How do you grip a sheet of protein whose exposed side chains are partly greasy and partly charged? That is the problem posed by this site on the copper chaperone PCu(A)C from Deinococcus peraridilitoris. It offers phenylalanine, isoleucine and valine to cover, arginine and glutamate to accommodate, and a strand edge available for hydrogen bonding.

The target sequence: MAAALAAVSPQASAQVRTPTMSPLQLQPTANGVMLVTTMTPRGAADTLQRAFVARHATNMLLCDPRCKPVNELPLGNPTAFGPSTSHRVIVGGKFQPGQKLHFIMQFASGVSVVEAVVTPNAP

The starting minibinder, 67 residues long: NAKFSEEDFKKDIPELAEVLVKIAKKIDPNGFFKEHKIHSMSNKQILEELKKDSKKDYEKFKKYFEN

In silico complex, binder last:
């Protein structure tokens, strides 16, 4: 009897189904960076309840067409984020091209830690 | 029925963000490669890892993940 018996662990890796996000880029702004992505909830909708980065102020904005700070952002399927959209996340501070930031994003569906990269500012 | 104040949350953000990055890398290490840039966790997973790692951190931060 030569079979190696691998112990089957109880499922320790049930996948949490937060929105997908692509691309994951930070576009420079006058006073910081802005998230550029498309978020696609796993169901029909989700909510971005908080977005934060260590050591930097972060604001969520809803624009129609003027932007105002909000405490949460409703997410349809899909939802675009960026400078020409109604949904914006901005991070204040000074950043270098190629710098990587870890965002903590709390959704109604769960919590994601995402790595986004500051794009070059030069054409 | 808020379980925490926004003032307390803002004070906690620097430490909380660093702790959550560590937990995410532990739970889902392959997600930090360029092709796998998203690490997802449930509130339950976060609370379990906080308790394992530090009773102090668990008691301090659990309120942000309880519902």
């Amino acid at each position: 009897m030569a079979a190696a018996l691998a112990a089957v662990s109880p499922q320790a890796s049930a996948q949490v189904r937060t929105p997908t996000m692509s691309p994951l880029q930070l576009q420079p702004t006058a006073n910081g960076v802005m998230l550029v992505t498309t978020m696609t909830p796993r169901g029909a909708a989700d909510t971005l309840q908080r977005a934060f980065v260590a050591r930097h102020a972060t604001n969520m904005l809803l624009c129609d067409p003027r932007c105002k700070p909000v405490n949460e952002l409703p997410l349809g399927n899909p939802t675009a984020f960026g400078p020409s959209t109604s949904h914006r996340v901005i991070v204040g501070g000074k950043f270098q091209p190629g710098q990587k930031l870890h965002f903590i994003m709390q959704f109604a569906s769960g919590v994601s830690v995402v790595e986004a990269v500051v794009t070059p500012n030069a054409p | 029925n808020a379980k925490f104040s926004e003032e307390d949350f803002k004070k906690d953000i620097p430490e909380l963000a660093e702790v959550l990055v560590k937990i995410a890398k532990k739970i889902d290490p392959n997600g930090f490669f360029k092709e796998h840039k998203i690490h997802s966790m449930s509130n339950k997973q976060i609370l379990e890892e906080l308790k394992k790692d530090s009773k102090k951190d668990y008691e301090k931060f659990k309120k942000y993940f309880e519902n």

Every structure and binding effect described here is a computational prediction, not a measurement.

The binder lays its first helix across target Phe52 and Ile104 and pairs a short strand with target Val111 and Val113. Each mutant is built on the best design so far, the incumbent, and its mutations carry forward only if it wins. Mutations are always in the binder, and the residues they touch are the target's.

Problem: Isoleucine 27 goes to valine, asparagine 30 to glutamate and glutamate 66 to leucine. None has a steady target contact. Where does this mutant land relative to the starting design?

Solution: Above it in the prediction, so it becomes the incumbent. The new residues also stay off the target, leaving the gain unexplained by contacts.

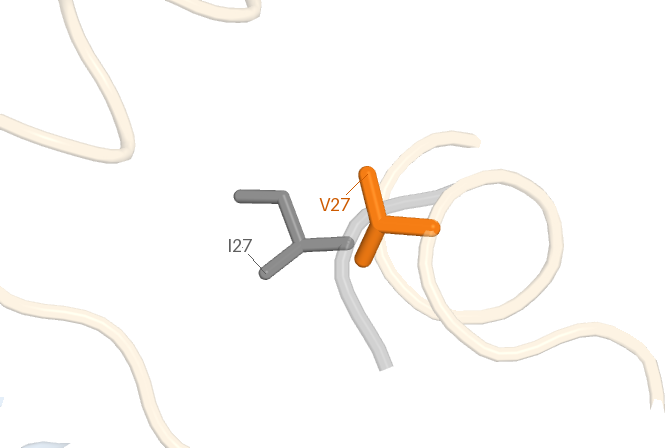
Isoleucine 27 to valine, with no target residue near enough to draw; close-ups show old side chains in gray, new ones in orange and target residues in blue. Dashes in these pictures mark polar contacts in a single prediction; the text goes by what most predictions agree on, which may be fewer bonds.

Problem: Phenylalanine 9 rests on Arg50 and Phe52, isoleucine 13 on Phe52, and leucine 20 on Ile104. True or false: changing them to glycine, valine and methionine, respectively, would favor binding.

Solution: False; predicted binding falls sharply. Val13 keeps its contact and Met20 adds Val113, but Gly9 loses hold. Removing the ring probably leaves a greasy patch uncovered.

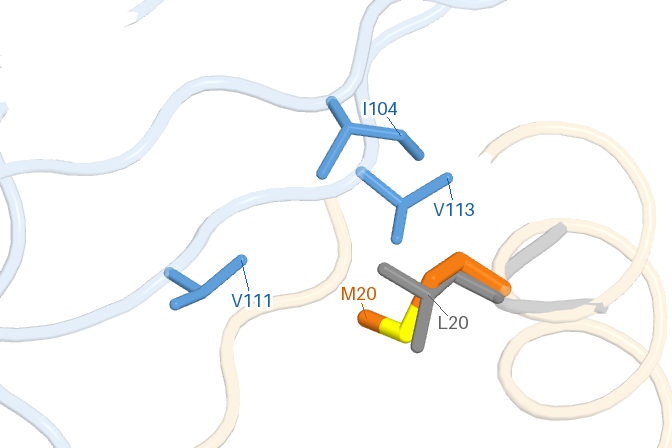
Leucine 20 to methionine, beside target Ile104, Val111 and Val113.

Problem: Isoleucine 13 touches Phe52, and methionine 41 pairs backbones with Val111. Is binding gained or reduced with isoleucine 13 to phenylalanine and methionine 41 to tyrosine?

Solution: Greatly reduced, the prediction says. Both contacts survive and Phe13 adds Val53, but binder Lys37 loses its backbone bond to Glu115, and binder Ile38 leaves Leu24. The added bulk may disturb the strand pairing.

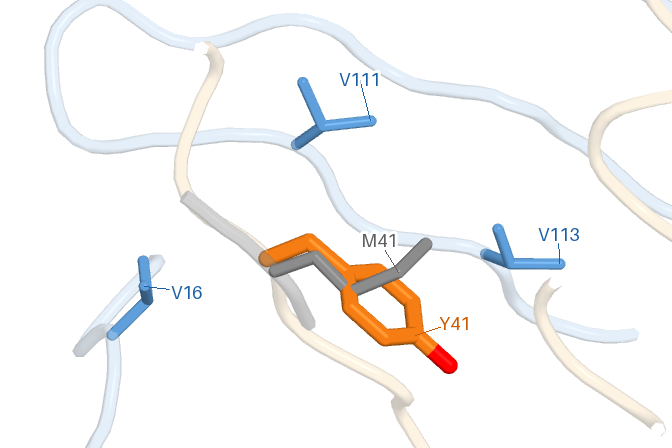
Methionine 41 to tyrosine, near target Val16, Val111 and Val113.

Problem: Leucine 20, on Ile104, goes to glutamine, and valine 21, on His102, to phenylalanine. How does this compare with the incumbent?

Solution: It is predicted to be far weaker, with no reliable docking. A polar amide may suit the greasy surface poorly, or the ring may crowd it.

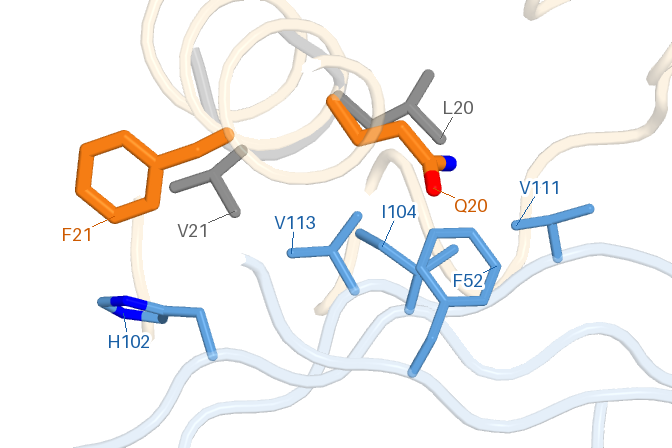
Leucine 20 to glutamine and valine 21 to phenylalanine, overlaid on the earlier pose near target His102 and Ile104.

Problem: Alanine 17 sits against Phe52 and Ala54. Serine 40 touches Val16 and hydrogen-bonds to Thr18 and Ser112. True or false: alanine 17 to tryptophan with serine 40 to leucine would help.

Solution: False; modelled binding suffers badly and the placement is uncertain. Tryptophan probably outgrows alanine's space, and leucine has no hydroxyl to offer.

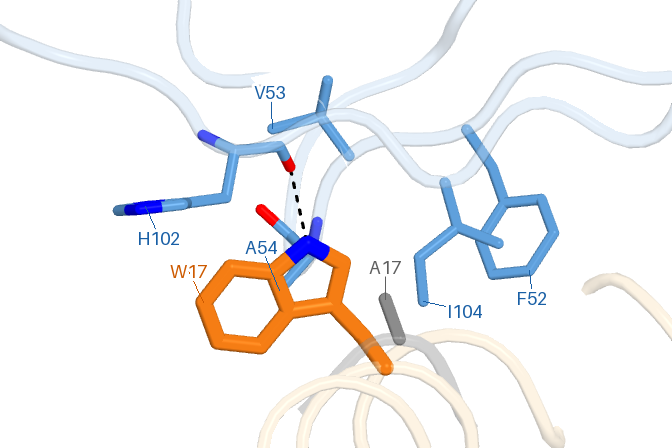
Alanine 17 to tryptophan, near target Phe52, Ala54 and Ile104.

Problem: Phenylalanine 33, on His102, goes to methionine, and glutamine 45, grazing Ala14 and Val16, to phenylalanine. Is binding gained or reduced?

Solution: Reduced, by computation. Neither replacement holds a steady contact, and losing the ring against His102 is a plausible cost.

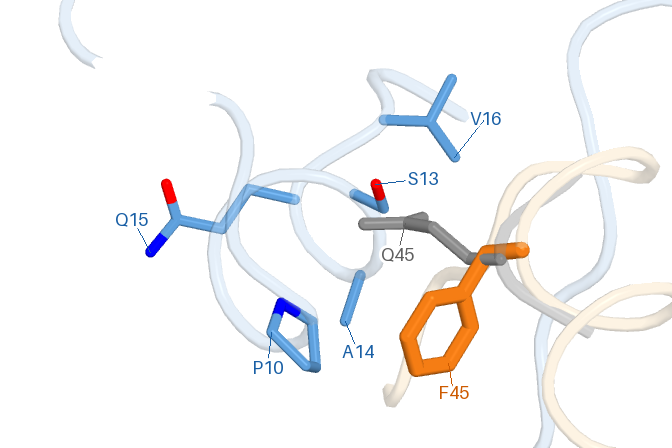
Glutamine 45 to phenylalanine, near target Ala14 and Val16.

Problem: Phenylalanine 4, on Arg50, goes to tyrosine. Histidine 39, backbone-paired with Val113, goes to serine, and aspartate 53, off the interface, to leucine. Where does the mutant land?

Solution: Far below the incumbent in the prediction, without a dependable binding position. Serine might weaken the strand, but no single mutation can be blamed.

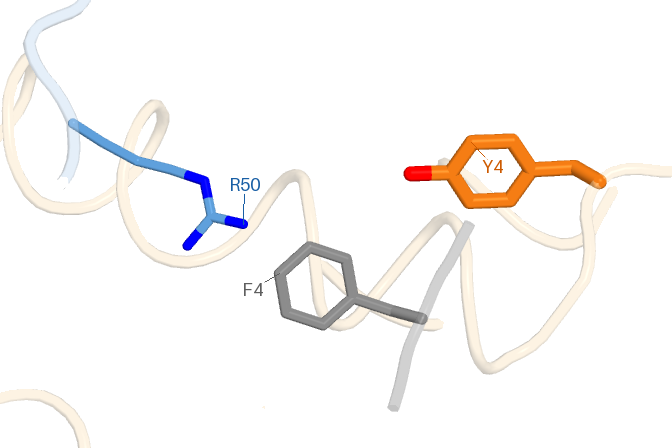
Phenylalanine 4 to tyrosine, overlaid on the earlier pose beside target Arg50.

Problem: Proline 14 only brushes Ala54, and valine 19 has no steady contact. True or false: proline 14 to tryptophan with valine 19 to threonine would favor binding.

Solution: True in the model, giving a new incumbent. Trp14 lies against Ala54, Arg55 and His56 and hydrogen-bonds to the His56 backbone, while Thr19 stays off the target. The loop contact may help, though the two mutations are not tested separately.

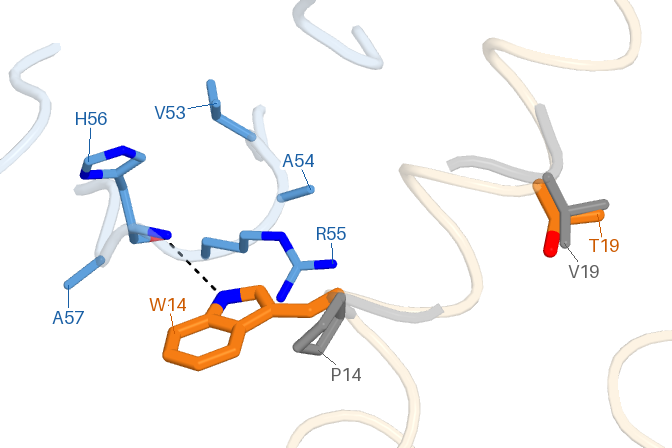
Proline 14 to tryptophan and valine 19 to threonine, with target Ala54, Arg55 and His56.

Problem: Phenylalanine 4, on Arg50, goes to methionine; isoleucine 13, on Phe52, to valine; and leucine 20, on Ile104, to isoleucine. Does binding rise or fall?

Solution: It is expected to fall steeply. Val13 and Ile20 keep their partners, but Met4 lets go, and binder Phe9 leaves Arg50 and Phe52. The binder's two phenylalanines may support each other.

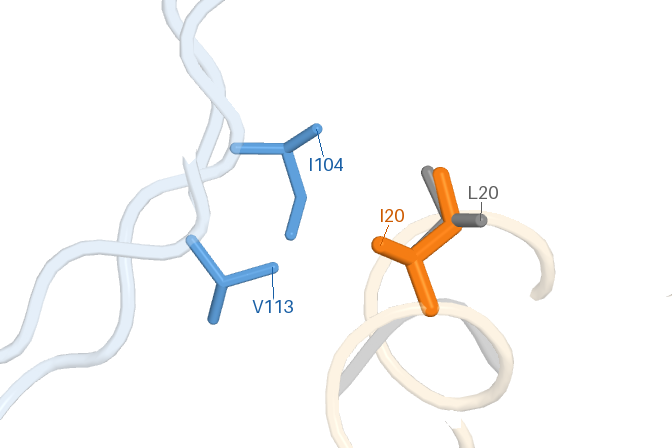
Leucine 20 to isoleucine, beside target Ile104 and Val113.

Problem: Alanine 17, against Phe52 and Ala54, goes to lysine. Glutamate 18, touching Ala54 and salt-bridged to Arg55, goes to glutamine. Is the result above or below the incumbent?

Solution: Far below, as modelled, with no trustworthy docking. Position 17 again seems short of room, and neutral glutamine cannot form the salt bridge.

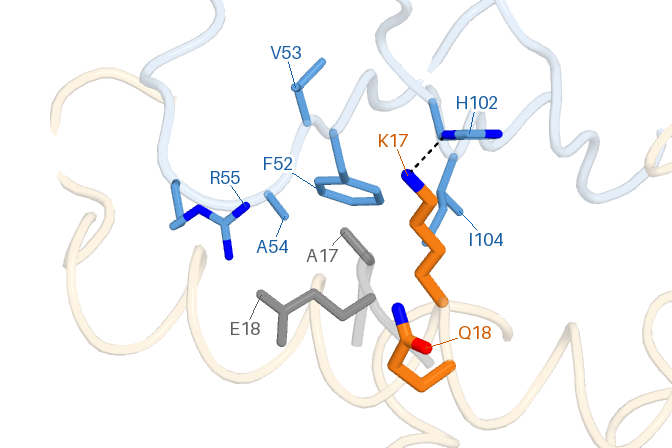
Alanine 17 to lysine and glutamate 18 to glutamine, near target Phe52, Ala54 and Arg55.

Problem: Glutamate 6 salt-bridges to Arg50, tryptophan 14 covers Ala54 through His56, and methionine 41 pairs with Val111. True or false: changing them to isoleucine, phenylalanine and proline, respectively, would help.

Solution: False; predicted binding drops heavily and the binder shifts. Ile6 loses contact, Phe14 moves to Val113 and Pro41 bonds to Arg50. Proline lacks a backbone NH, which may undo the strand pairing.

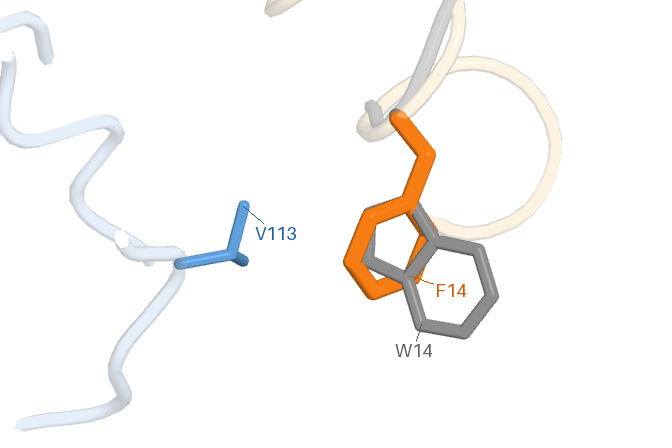
Tryptophan 14 to phenylalanine, with the old binder overlaid on the new pose near target Val113.

Problem: Tryptophan 14, on Ala54 through His56, goes back to proline. Aspartate 8 goes to glutamate and histidine 36 to lysine, neither having a steady contact. Is binding gained or reduced?

Solution: Gained in the prediction, and this mutant takes over. Pro14 merely grazes Ala54, and Glu8 and Lys36 stay off the target, so the tryptophan contact appears dispensable. Binder Tyr64 now bonds to Gln106 and binder Phe65 meets Val111, but both contacts also appear in losing mutants and do not explain the gain.

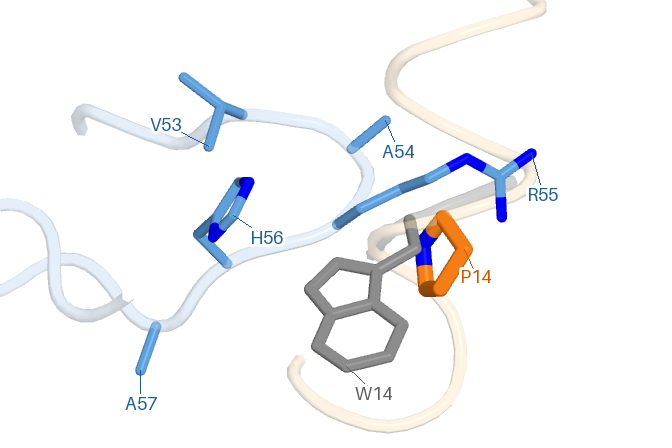
Tryptophan 14 to proline, beside target Ala54, Arg55 and His56.

Problem: Isoleucine 38, against Met21, Leu24 and Val114, goes to tryptophan. Serine 40, bonded to Thr18 and Ser112, goes to methionine, and asparagine 43, grazing Gln106 and Val111, to leucine. Where does this land?

Solution: Far below the incumbent, with no convincing predicted complex. The larger side chains may crowd the strand, and the serine hydroxyl is again missing.

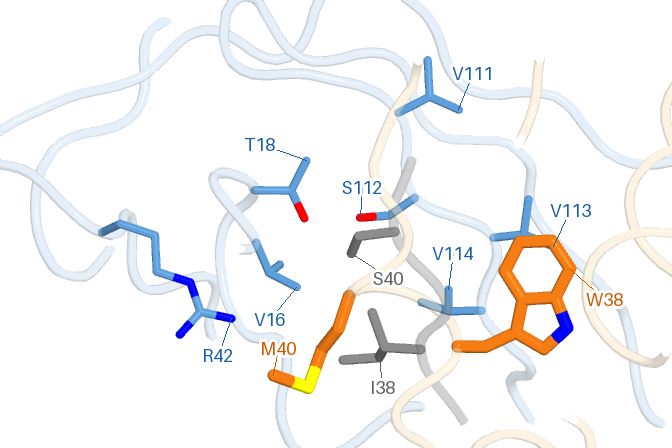
Isoleucine 38 to tryptophan and serine 40 to methionine, near target Thr18, Ser112 and Val114.

Problem: Isoleucine 13 touches Phe52 and Ala54, and isoleucine 38 touches Met21, Leu24 and Val114. True or false: changing both to glycine, with leucine 20 (on Ile104) to phenylalanine, would favor binding.

Solution: False; the predicted loss is large and the docking unresolved. The glycines probably strip away packing and loosen both helix and strand.

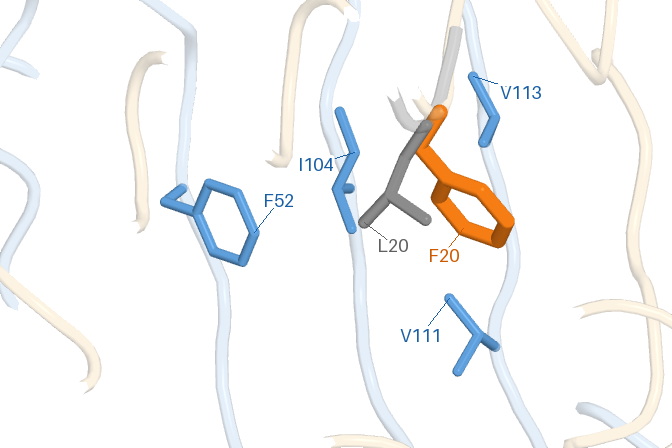
Leucine 20 to phenylalanine, near target Phe52, Ile104 and Val113.

Problem: Leucine 20, on Ile104, goes to glycine, and glutamine 45, brushing Val16, to tyrosine. Is binding strengthened or weakened?

Solution: Much weakened, by prediction. Gly20 hardly reaches Ile104 and Val113, and Tyr45 only skims Pro10 and Ser13. The missing leucine likely leaves a cavity.

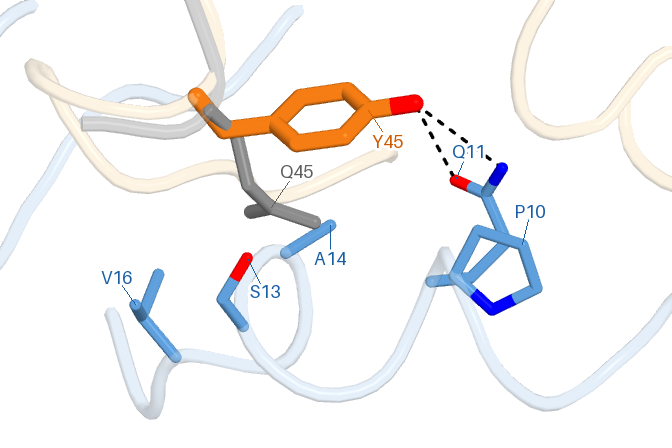
Glutamine 45 to tyrosine, near target Pro10, Ser13 and Val16.

Problem: Histidine 39 and methionine 41, backbone-paired with Val113 and Val111, go to serine and proline. Asparagine 43, grazing Gln106 and Val111, goes to leucine. How does the mutant compare with the incumbent?

Solution: It is computed to be far worse, with no settled position. Proline in the strand is again a suspect, though the other two mutations have also appeared in losers.

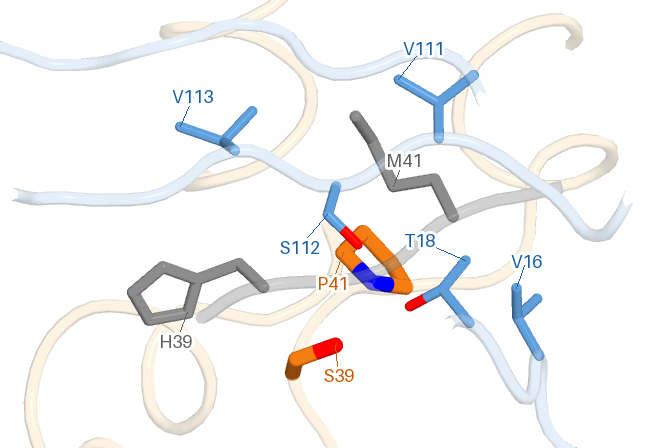
Histidine 39 to serine and methionine 41 to proline, overlaid on the earlier pose near target Val111 and Val113.

Problem: Proline 14, grazing Ala54, goes to valine, and leucine 16, on Phe52, to phenylalanine. Lysine 37 goes to isoleucine; it touches Leu24, sits near like-charged Lys100, and holds Glu115 by salt bridge and backbone bond. True or false: these would help.

Solution: False; expected binding declines steeply and the binder moves. Val14 meets Arg55 and Phe16 keeps Phe52, but Ile37 retains only the backbone bond. Binder Phe4, Ile38 and Phe65 also lose contacts. The salt bridge may matter more than relief from Lys100.

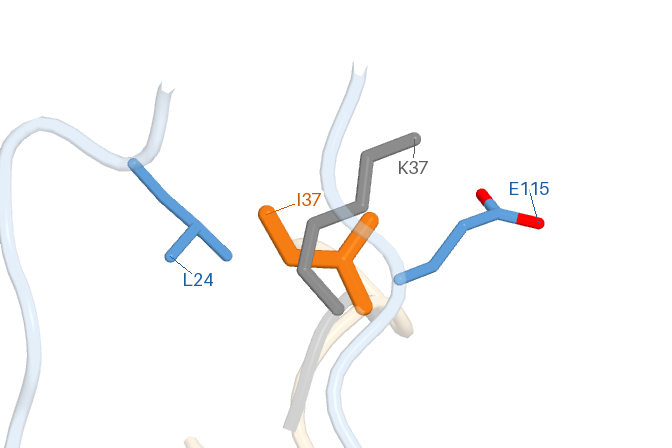
Lysine 37 to isoleucine, beside target Leu24 and Glu115.

The best design overall is the mutant that restores proline 14: NAKFSEEEFKKDIPELAETLVKIAKKVDPEGFFKEKKIHSMSNKQILEELKKDSKKDYEKFKKYFLN

It is predicted to bind far better than the start, with a confidently modelled interface. It carries Glu8, Thr19, Val27, Glu30, Lys36 and Leu66. None steadily touches the target, so any benefit from them is presumably indirect.

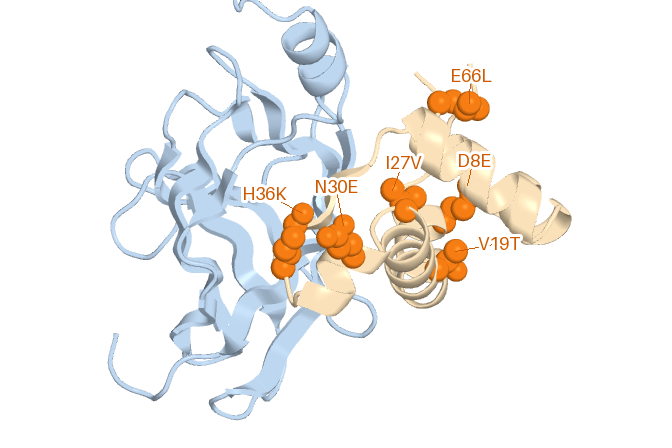
The final complex, with the target pale blue, the binder pale orange and side chains that differ from the start as orange spheres.

What does this target want? Mutations always come in groups here, so each preference is an inference. On the first helix and the loop before it, the predictions favor aromatic Phe4 and Phe9 against target Arg50 and, for Phe9, Phe52. They favor aliphatic Ile13 and Leu16 with a small Ala17 over target Phe52, Leu20 on target Ile104, and acidic Glu18 facing target Arg55.

Along the strand, they favor a positive Lys37 for target Glu115, a branched hydrophobic Ile38, a small hydroxyl-bearing Ser40 for target Thr18 and Ser112, and regular backbone pairing at binder positions 39 and 41. They disfavor glycine at packing positions, bulk at 17 or 40, proline in the strand and the loss of charged partners. The modelled gains all come with that core left intact.